# Design review: a nanobody against a *Salipaludibacillus agaradhaerens* cupin

The binder covers a patch of strands and adjoining loops on a cupin domain-containing protein from *Salipaludibacillus agaradhaerens*. The surface mixes small and hydrophobic residues with a lysine, an arginine and several acidic side chains.

Target sequence: MLMEVAFKAGGIGESHSHLHEQISYCFKGKVAFHIDGETLRIHAGQSVVIPSHTEHGVTALEDNTLRDAFTPLRQELLNT

Starting nanobody: QVQLVESGGGLVQAGGTLKLSCAASGSISNAVLLAWYRQAPGKQRELVASIDSEDDTYYADSVKGRFTISKDNAENTLYLRMNSLKPEDTAVYYCKAIIPRRRRFEEYWGQGTQVTVSS

Folding the sequences together gives this model.
């Protein structure tokens, strides 16, 4: 599943976790991710992998556009 | 847990210069973003300038070339130098910090300082 998400600079995406593995790709701008206690910054052309069941939040360092892809449930890595 | 206090606002004639300061009660060296916002009467609060932990800066088109954001981590202070001020710059200016915490990003705002630019 693909989603497009956009934040204004200074915006905060609430921290959460979910079953699906997530790949976030930055089309424009710059964002910071908080992933399981670690901070990682990405800018346009970069991506980040968020493992299954991993607490994560995001904040915009610039106006941005992200595309989020979620891996399907049939992956062996998603077994509980 | 972090308190931000703005100062340096006031009344200035068009074409003038002001320097705003934002003093933090705790360390801001780990902030992922430090920013100045402004809000004119009857308008929404807007981002004016920001500086991130890699010292990359952003400026709104309306202030680019006239305003300069900077920080001093040792003094826990964020600055905004405003040159060539216009009546349109009249607003309450707010300092903001986004700081990573154990489970989430935390957002802190100052109380604001008034800037008034007369024609």
């Amino acid at each position: 599943m693909l989603m497009e998400v956009a934040f204004k600079a200074g915006g905060i995406g609430e921290s959460h976790s979910h079953l699906h593995e997530q790949i976030s790709y930055c089309f424009k701008g710059k964002v910071a991710f908080h992933i399981d206690g670690e901070t990682l910054r990405i800018h346009a052309g970069q991506s980040v992998v968020i493992p299954s069941h991993t607490e994560h939040g995001v904040t915009a360092l610039e106006d941005n556009t992200l595309r989020d892809a979620f891996t399907p449930l049939r992956q062996e890595l998603l077994n509980t | 847990q972090v308190q931000l206090v703005e100062s340096g606002g006031g009344l200035v004639q068009a074409g003038g210069t002001l320097k705003l300061s934002c003093a933090a009660s705790g360390s801001i060296s780990n902030a992922v973003l430090l920013a100045w916002y402004r809000q004119a009467p009857g308008k929404q609060r807007e981002l004016v300038a920001s500086i991130d932990s890699e010292d990359d800066t952003y400026y709104a088109d309306s202030v680019k070339g006239r305003f300069t954001i900077s920080k001093d981590n040792a003094e826990n202070t964020l600055y905004l130098r405003m040159n060539s001020l216009k009546p349109e710059d009249t607003a309450v200016y707010y300092c903001k910090a986004i700081i990573p915490r154990r489970r989430r990003f935390e957002e802190y705002w100052g109380q604001g300082t008034q800037v008034t630019v007369s024609s």

All structures and outcomes here come from a model's prediction of the interface, and none is measured in an assay. Numbering is sequential along each chain and follows no antibody scheme.

At the start, the binder's CDR1 rests on target L61, its CDR2 pairs with target K30 and R41, and its CDR3 lies across the strands around target I12, H34 and T59. Every replacement is in the binder and is made on the running best, initially this starting design.

## CDR1 and CDR2 beside the basic patch

The first design combines V32->F, S53->Q and E54->D, and the calculation strongly disfavors it. Originally, binder V32 touches target L61, S53 hydrogen-bonds to target R41, and E54 forms salt bridges with target K30 and R41. The model cannot place the variant reliably, so the cause is unresolved.

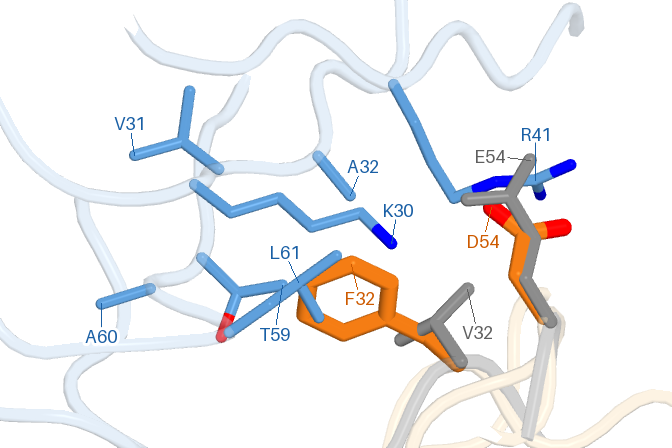
V32->F and E54->D, overlaid on the earlier pose, with old side chains gray, new ones orange and target residues, including K30, R41 and L61, blue. Here and below, any dashes link polar atoms that lie close in one sampled model; the description keeps to bonds found in a majority of the models.

## CDR3 across the strands

With R101->K, R102->K and F105->Y, the nanobody is less likely to bind, by the model. In the running best, the binder's R101 backbone bonds to target H34, R102 only brushes the surface, and F105 covers target A32 to H34 and G57 to T59. Although chemically conservative, these replacements leave no dependable pose to interpret.

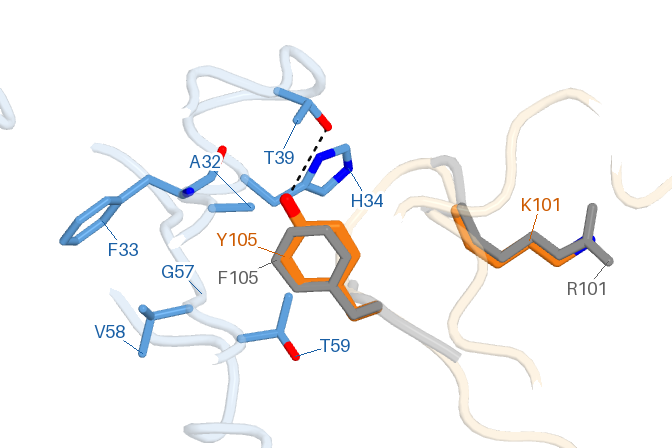
F105->Y and R101->K near target A32, H34 and T59.

Pairing R101->A with E107->L is predicted to diminish binding sharply. Binder E107 lies against target I12, which might seem a natural partner for leucine. The variant's placement is uncertain, however, and neither replacement can be singled out.

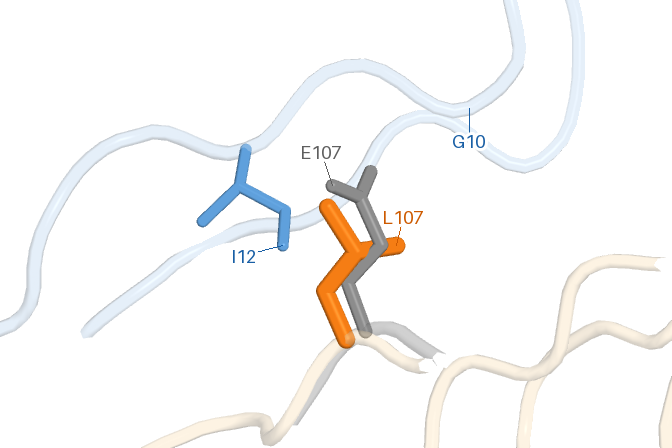
E107->L beside target G10 and I12.

The next design makes L33->F and F105->G, and the modelled interface improves. Binder L33 reaches only target L61, whereas phenylalanine also covers target A9 and G10. Glycine gives up the broad packing at binder position 105, but binder V32 gains target H34 and T59, and binder R102 forms a backbone-to-backbone hydrogen bond with target D36. Binder E54 loses its salt bridge to target R41, and binder R101 its bond to target H34. Removing the ring may let CDR3 settle differently, though the credit belongs to the pair. Both replacements carry forward.

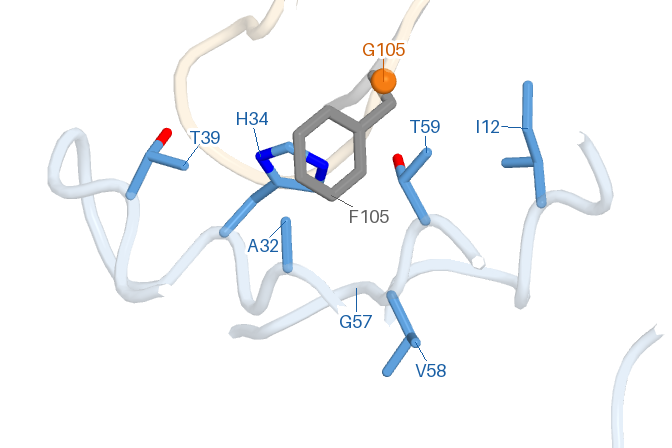
F105->G with target I12, A32, H34 and T59.

V32->R, R101->Q and G105->L together are expected to hurt badly. Binder V32 had been nestled against target H34, T59 and L61, while the other positions made only glancing contact. A charge at 32 or bulk at 105 could disturb that fit, but there is no trustworthy pose to confirm it.

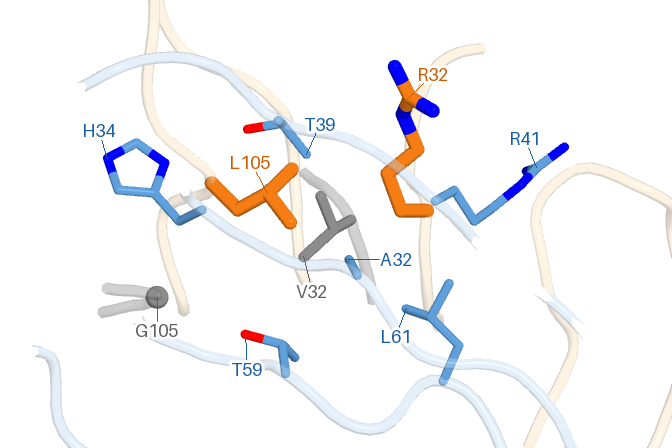
V32->R and G105->L near target H34, T59 and L61.

## CDR2 and its neighboring loops

Under E54->G, D56->L and G105->F, the modelled interface deteriorates markedly. Binder positions 54 and 56 lose their salt bridges to target K30. The restored phenylalanine covers the strands again, but binder V32 leaves target H34 and T59, and binder R102 loses its backbone bond to target D36. Lost charge pairing and a shifted CDR3 may each contribute.

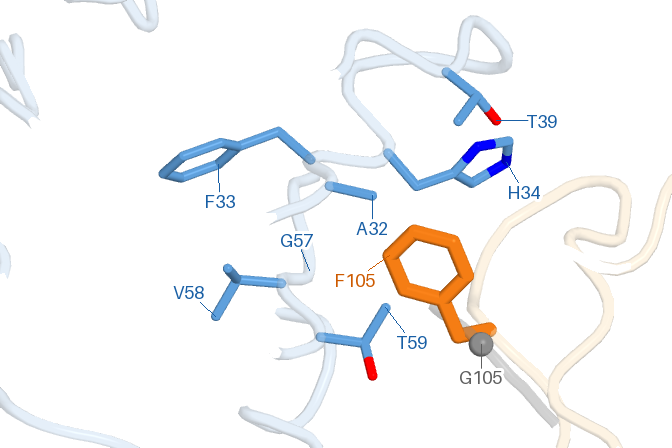
G105->F over target A32, H34, T39 and T59.

The calculation disfavors S53->I with E54->Q. Binder position 53 exchanges its hydrogen bond to target R41 for packing, and position 54 exchanges its salt bridge to target K30 for a hydrogen bond. Contact persists, but a less polar, less negative loop probably complements this basic patch less well.

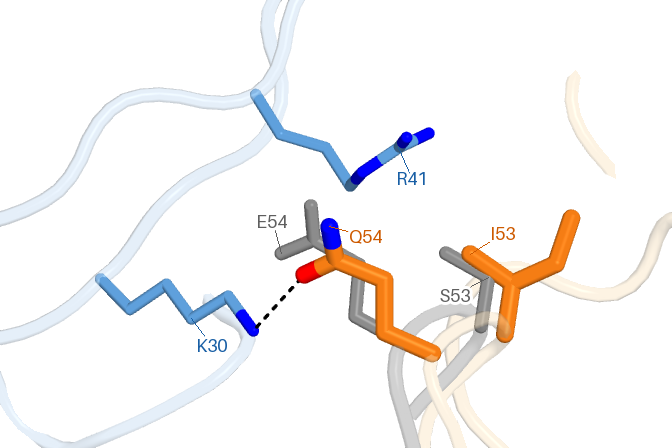
E54->Q and S53->I facing target K30 and R41.

D52->T plus P100->E makes binding much less likely, by the model. Binder T52 touches target L61 but lacks the aspartate's salt bridge to target K30. Binder E100 gains a hydrogen bond and packing with target T39, which proline only grazed, while binder R102 stops packing against target D36. The new contacts apparently fail to repay the losses, which may include proline's restraint on the loop.

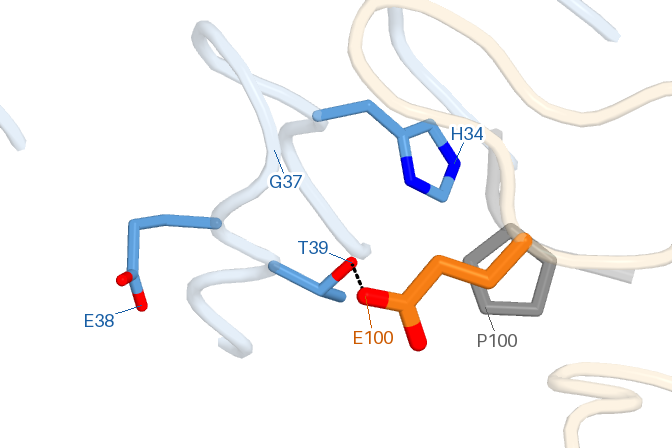
P100->E near target H34, G37 and T39.

A design carrying F33->Y and S53->H is expected to hurt binding. Binder Y33 keeps target A9, G10 and L61, and binder H53 still hydrogen-bonds to target R41 while adding packing there. These contacts do not explain the decline.

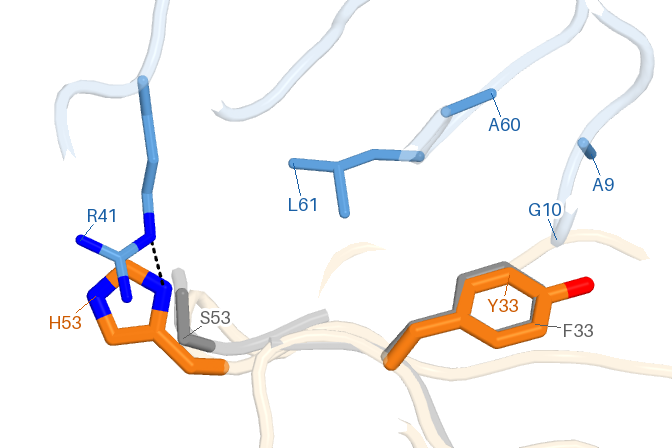
F33->Y and S53->H with target A9, G10, R41 and L61.

## The CDR3 tip and the CDR1 contact

V32->I with R103->T is predicted to boost binding. Binder I32 keeps target T59 and L61 but leaves target H34. Binder T103 gives up arginine's salt bridge to target E55, yet preserves the packing there and the backbone bonds to target S15 and G57. It also adds a hydrogen bond to target S15, suggesting that a short hydroxyl side chain suits this spot. Neither replacement is tested alone, and both join the running best.

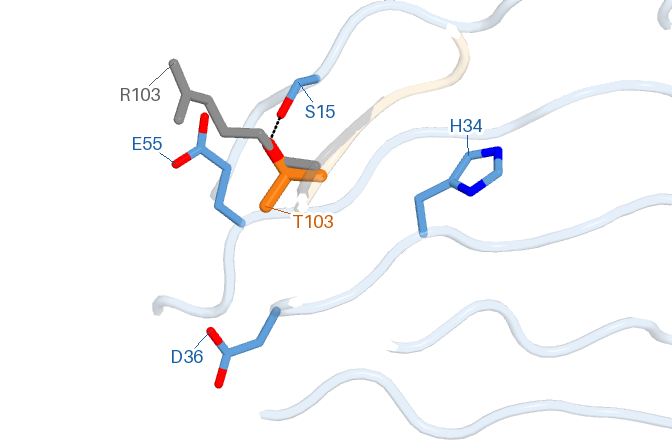
R103->T among target S15, H34, D36 and E55.

The combination I98->R, P100->I and R102->H is heavily disfavored by the calculation. Beforehand, binder I98 sits on target G10, I12 and T59, P100 makes little contact, and R102 holds target D36 and G37, with a salt bridge to the aspartate. No reliable pose emerges. Adding charge at a largely nonpolar contact and removing it beside an acidic loop are both plausible costs.

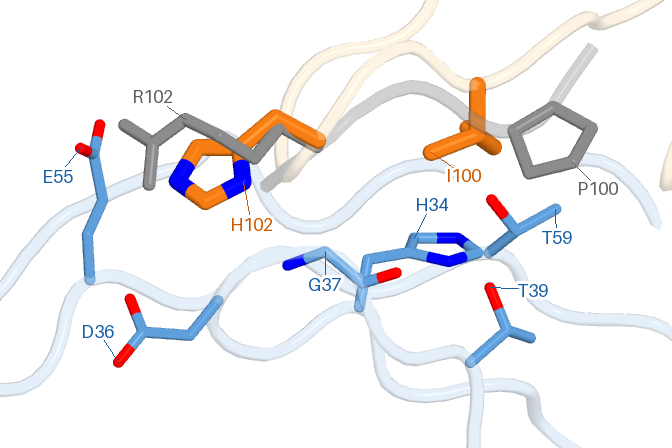
R102->H and P100->I near target D36, G37, T39 and E55.

When F33->Y is paired with P100->L, the modelled interface deteriorates severely. Binder Y33 loses target A9, while binder L100, I32 and T103 all gain packing against target H34. Meanwhile binder I32 leaves target L61, and binder R102 loses its backbone bond and packing with target D36. The shift toward H34 seems to sacrifice more useful contacts.

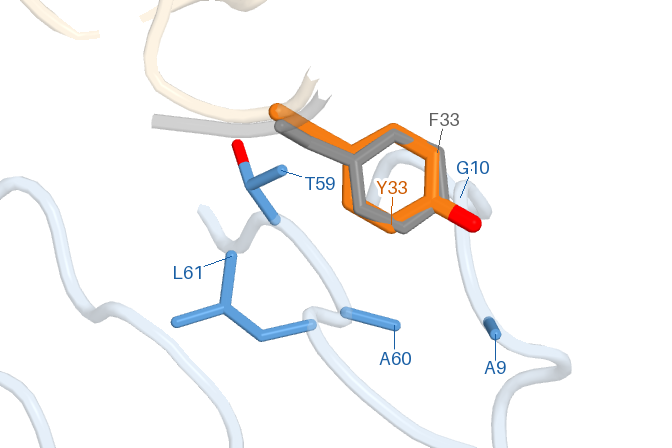
F33->Y beside target A9, G10 and L61.

Restoring the original residues through F33->L and G105->F is predicted to diminish binding greatly. Binder L33 retains only target L61, and F105 again spreads across the strands. Binder I32 moves from target T59 and L61 to target R41, and binder R102 loses its backbone bond to target D36. Extensive packing by one side chain may thus come at its neighbors' expense.

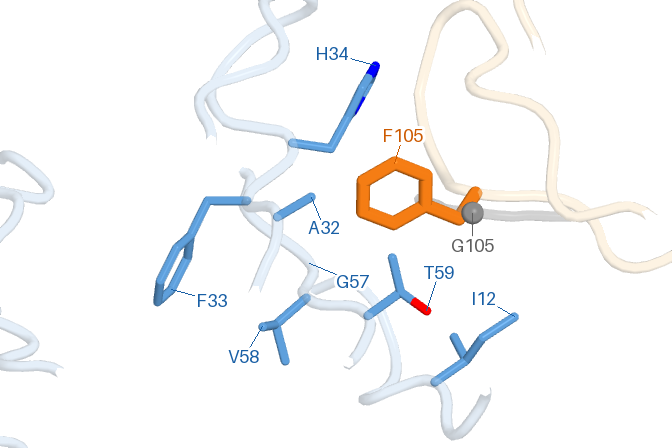
G105->F against target I12, A32, H34 and T59.

## The CDR2 edge and the strand face

The design with E54->D, Y58->T and I99->Y is favored by the calculation and becomes the running best. Binder E54 has by now regained its salt bridge to target R41 alongside K30, and the shorter aspartate keeps those pairings. Binder T58 gains packing against target E62, while position 99 has no steady contact before or after. Binder S53 loses its bond to target R41, and binder D56 comes near the like charge of target E62. The contact at 58 may help, but this mixed picture does not settle the cause.

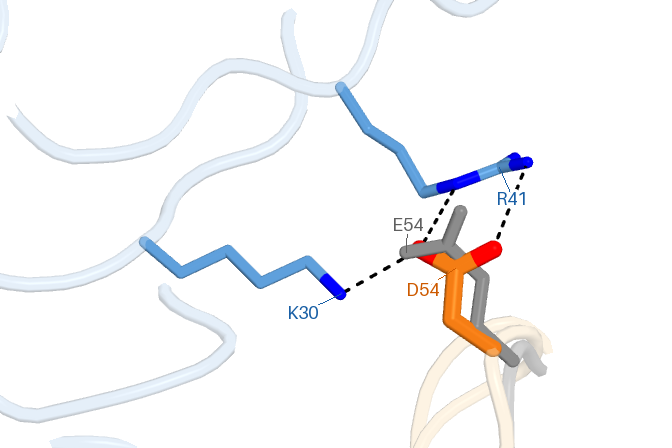
E54->D with target K30 and R41.

On this background, F33->L and G105->F are expected to hurt. Binder position 33 loses target A9 and G10 as F105 regains the strands. Binder S53 and R101 recover hydrogen bonds, but binder I98 leaves target T59, and binder R102 again loses its backbone bond to target D36. The repetition suggests that phenylalanine at 105 competes with that bond.

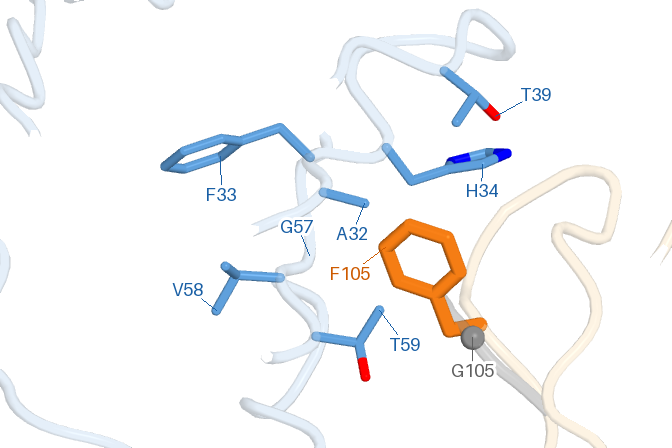
G105->F with target A32, H34, G57 and T59.

D56->Y together with I98->R leaves the nanobody far less likely to bind, by the model. The replacements remove an acidic partner of target K30 and put a charge where isoleucine met target G10, I12 and T59. Either could be costly, but the variant cannot be positioned with confidence.

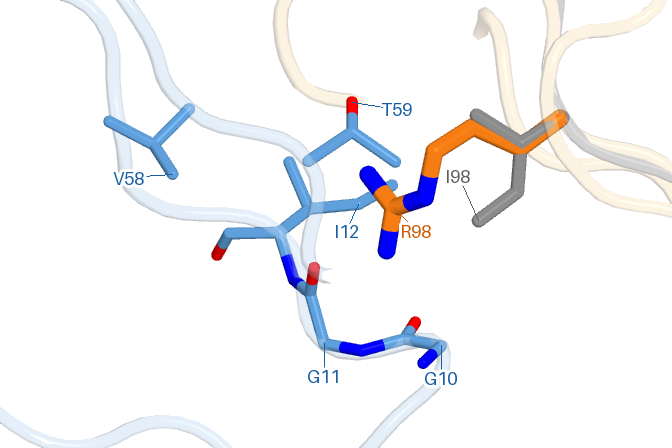
I98->R, overlaid on the earlier pose, near target G10, I12 and T59.

## The whole interface

The best design overall carries V32->I, L33->F, E54->D, Y58->T, I99->Y, R103->T and F105->G. The calculation favors it strongly over the start and predicts its interface with confidence.

Final sequence: QVQLVESGGGLVQAGGTLKLSCAASGSISNAIFLAWYRQAPGKQRELVASIDSDDDTTYADSVKGRFTISKDNAENTLYLRMNSLKPEDTAVYYCKAIYPRRTRGEEYWGQGTQVTVSS

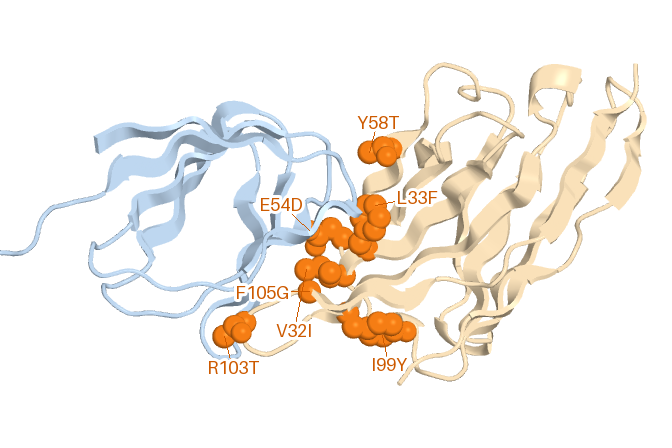
The final complex, with the target pale blue, the binder pale orange and side chains that differ from the start as orange spheres.

Because the replacements come in groups, preferences at single positions are inferences. The predictions favor a hydrophobic center on the binder: a branched aliphatic residue at 32 against target T59 and L61, phenylalanine at 33 over target A9, G10 and L61, and isoleucine at 98 on target G10, I12 and T59. Beside it they favor acids at binder 52, 54 and 56 around target K30, with 54 also reaching target R41.

In the binder's CDR3, the favored arrangement has R102 against target D36, G37 and E55, T103 bonded to target S15 and G57, and glycine at 105, apparently leaving room for the loop to settle. Binder K96, R104 and E107 add contacts with target G10, E14 and I12, respectively.

The predictions disfavor designs that neutralize the CDR2 acids, put arginine at binder 32 or 98, use tyrosine at 33, replace S53 or P100, or return bulk to 105, even when the new side chain gains contacts of its own.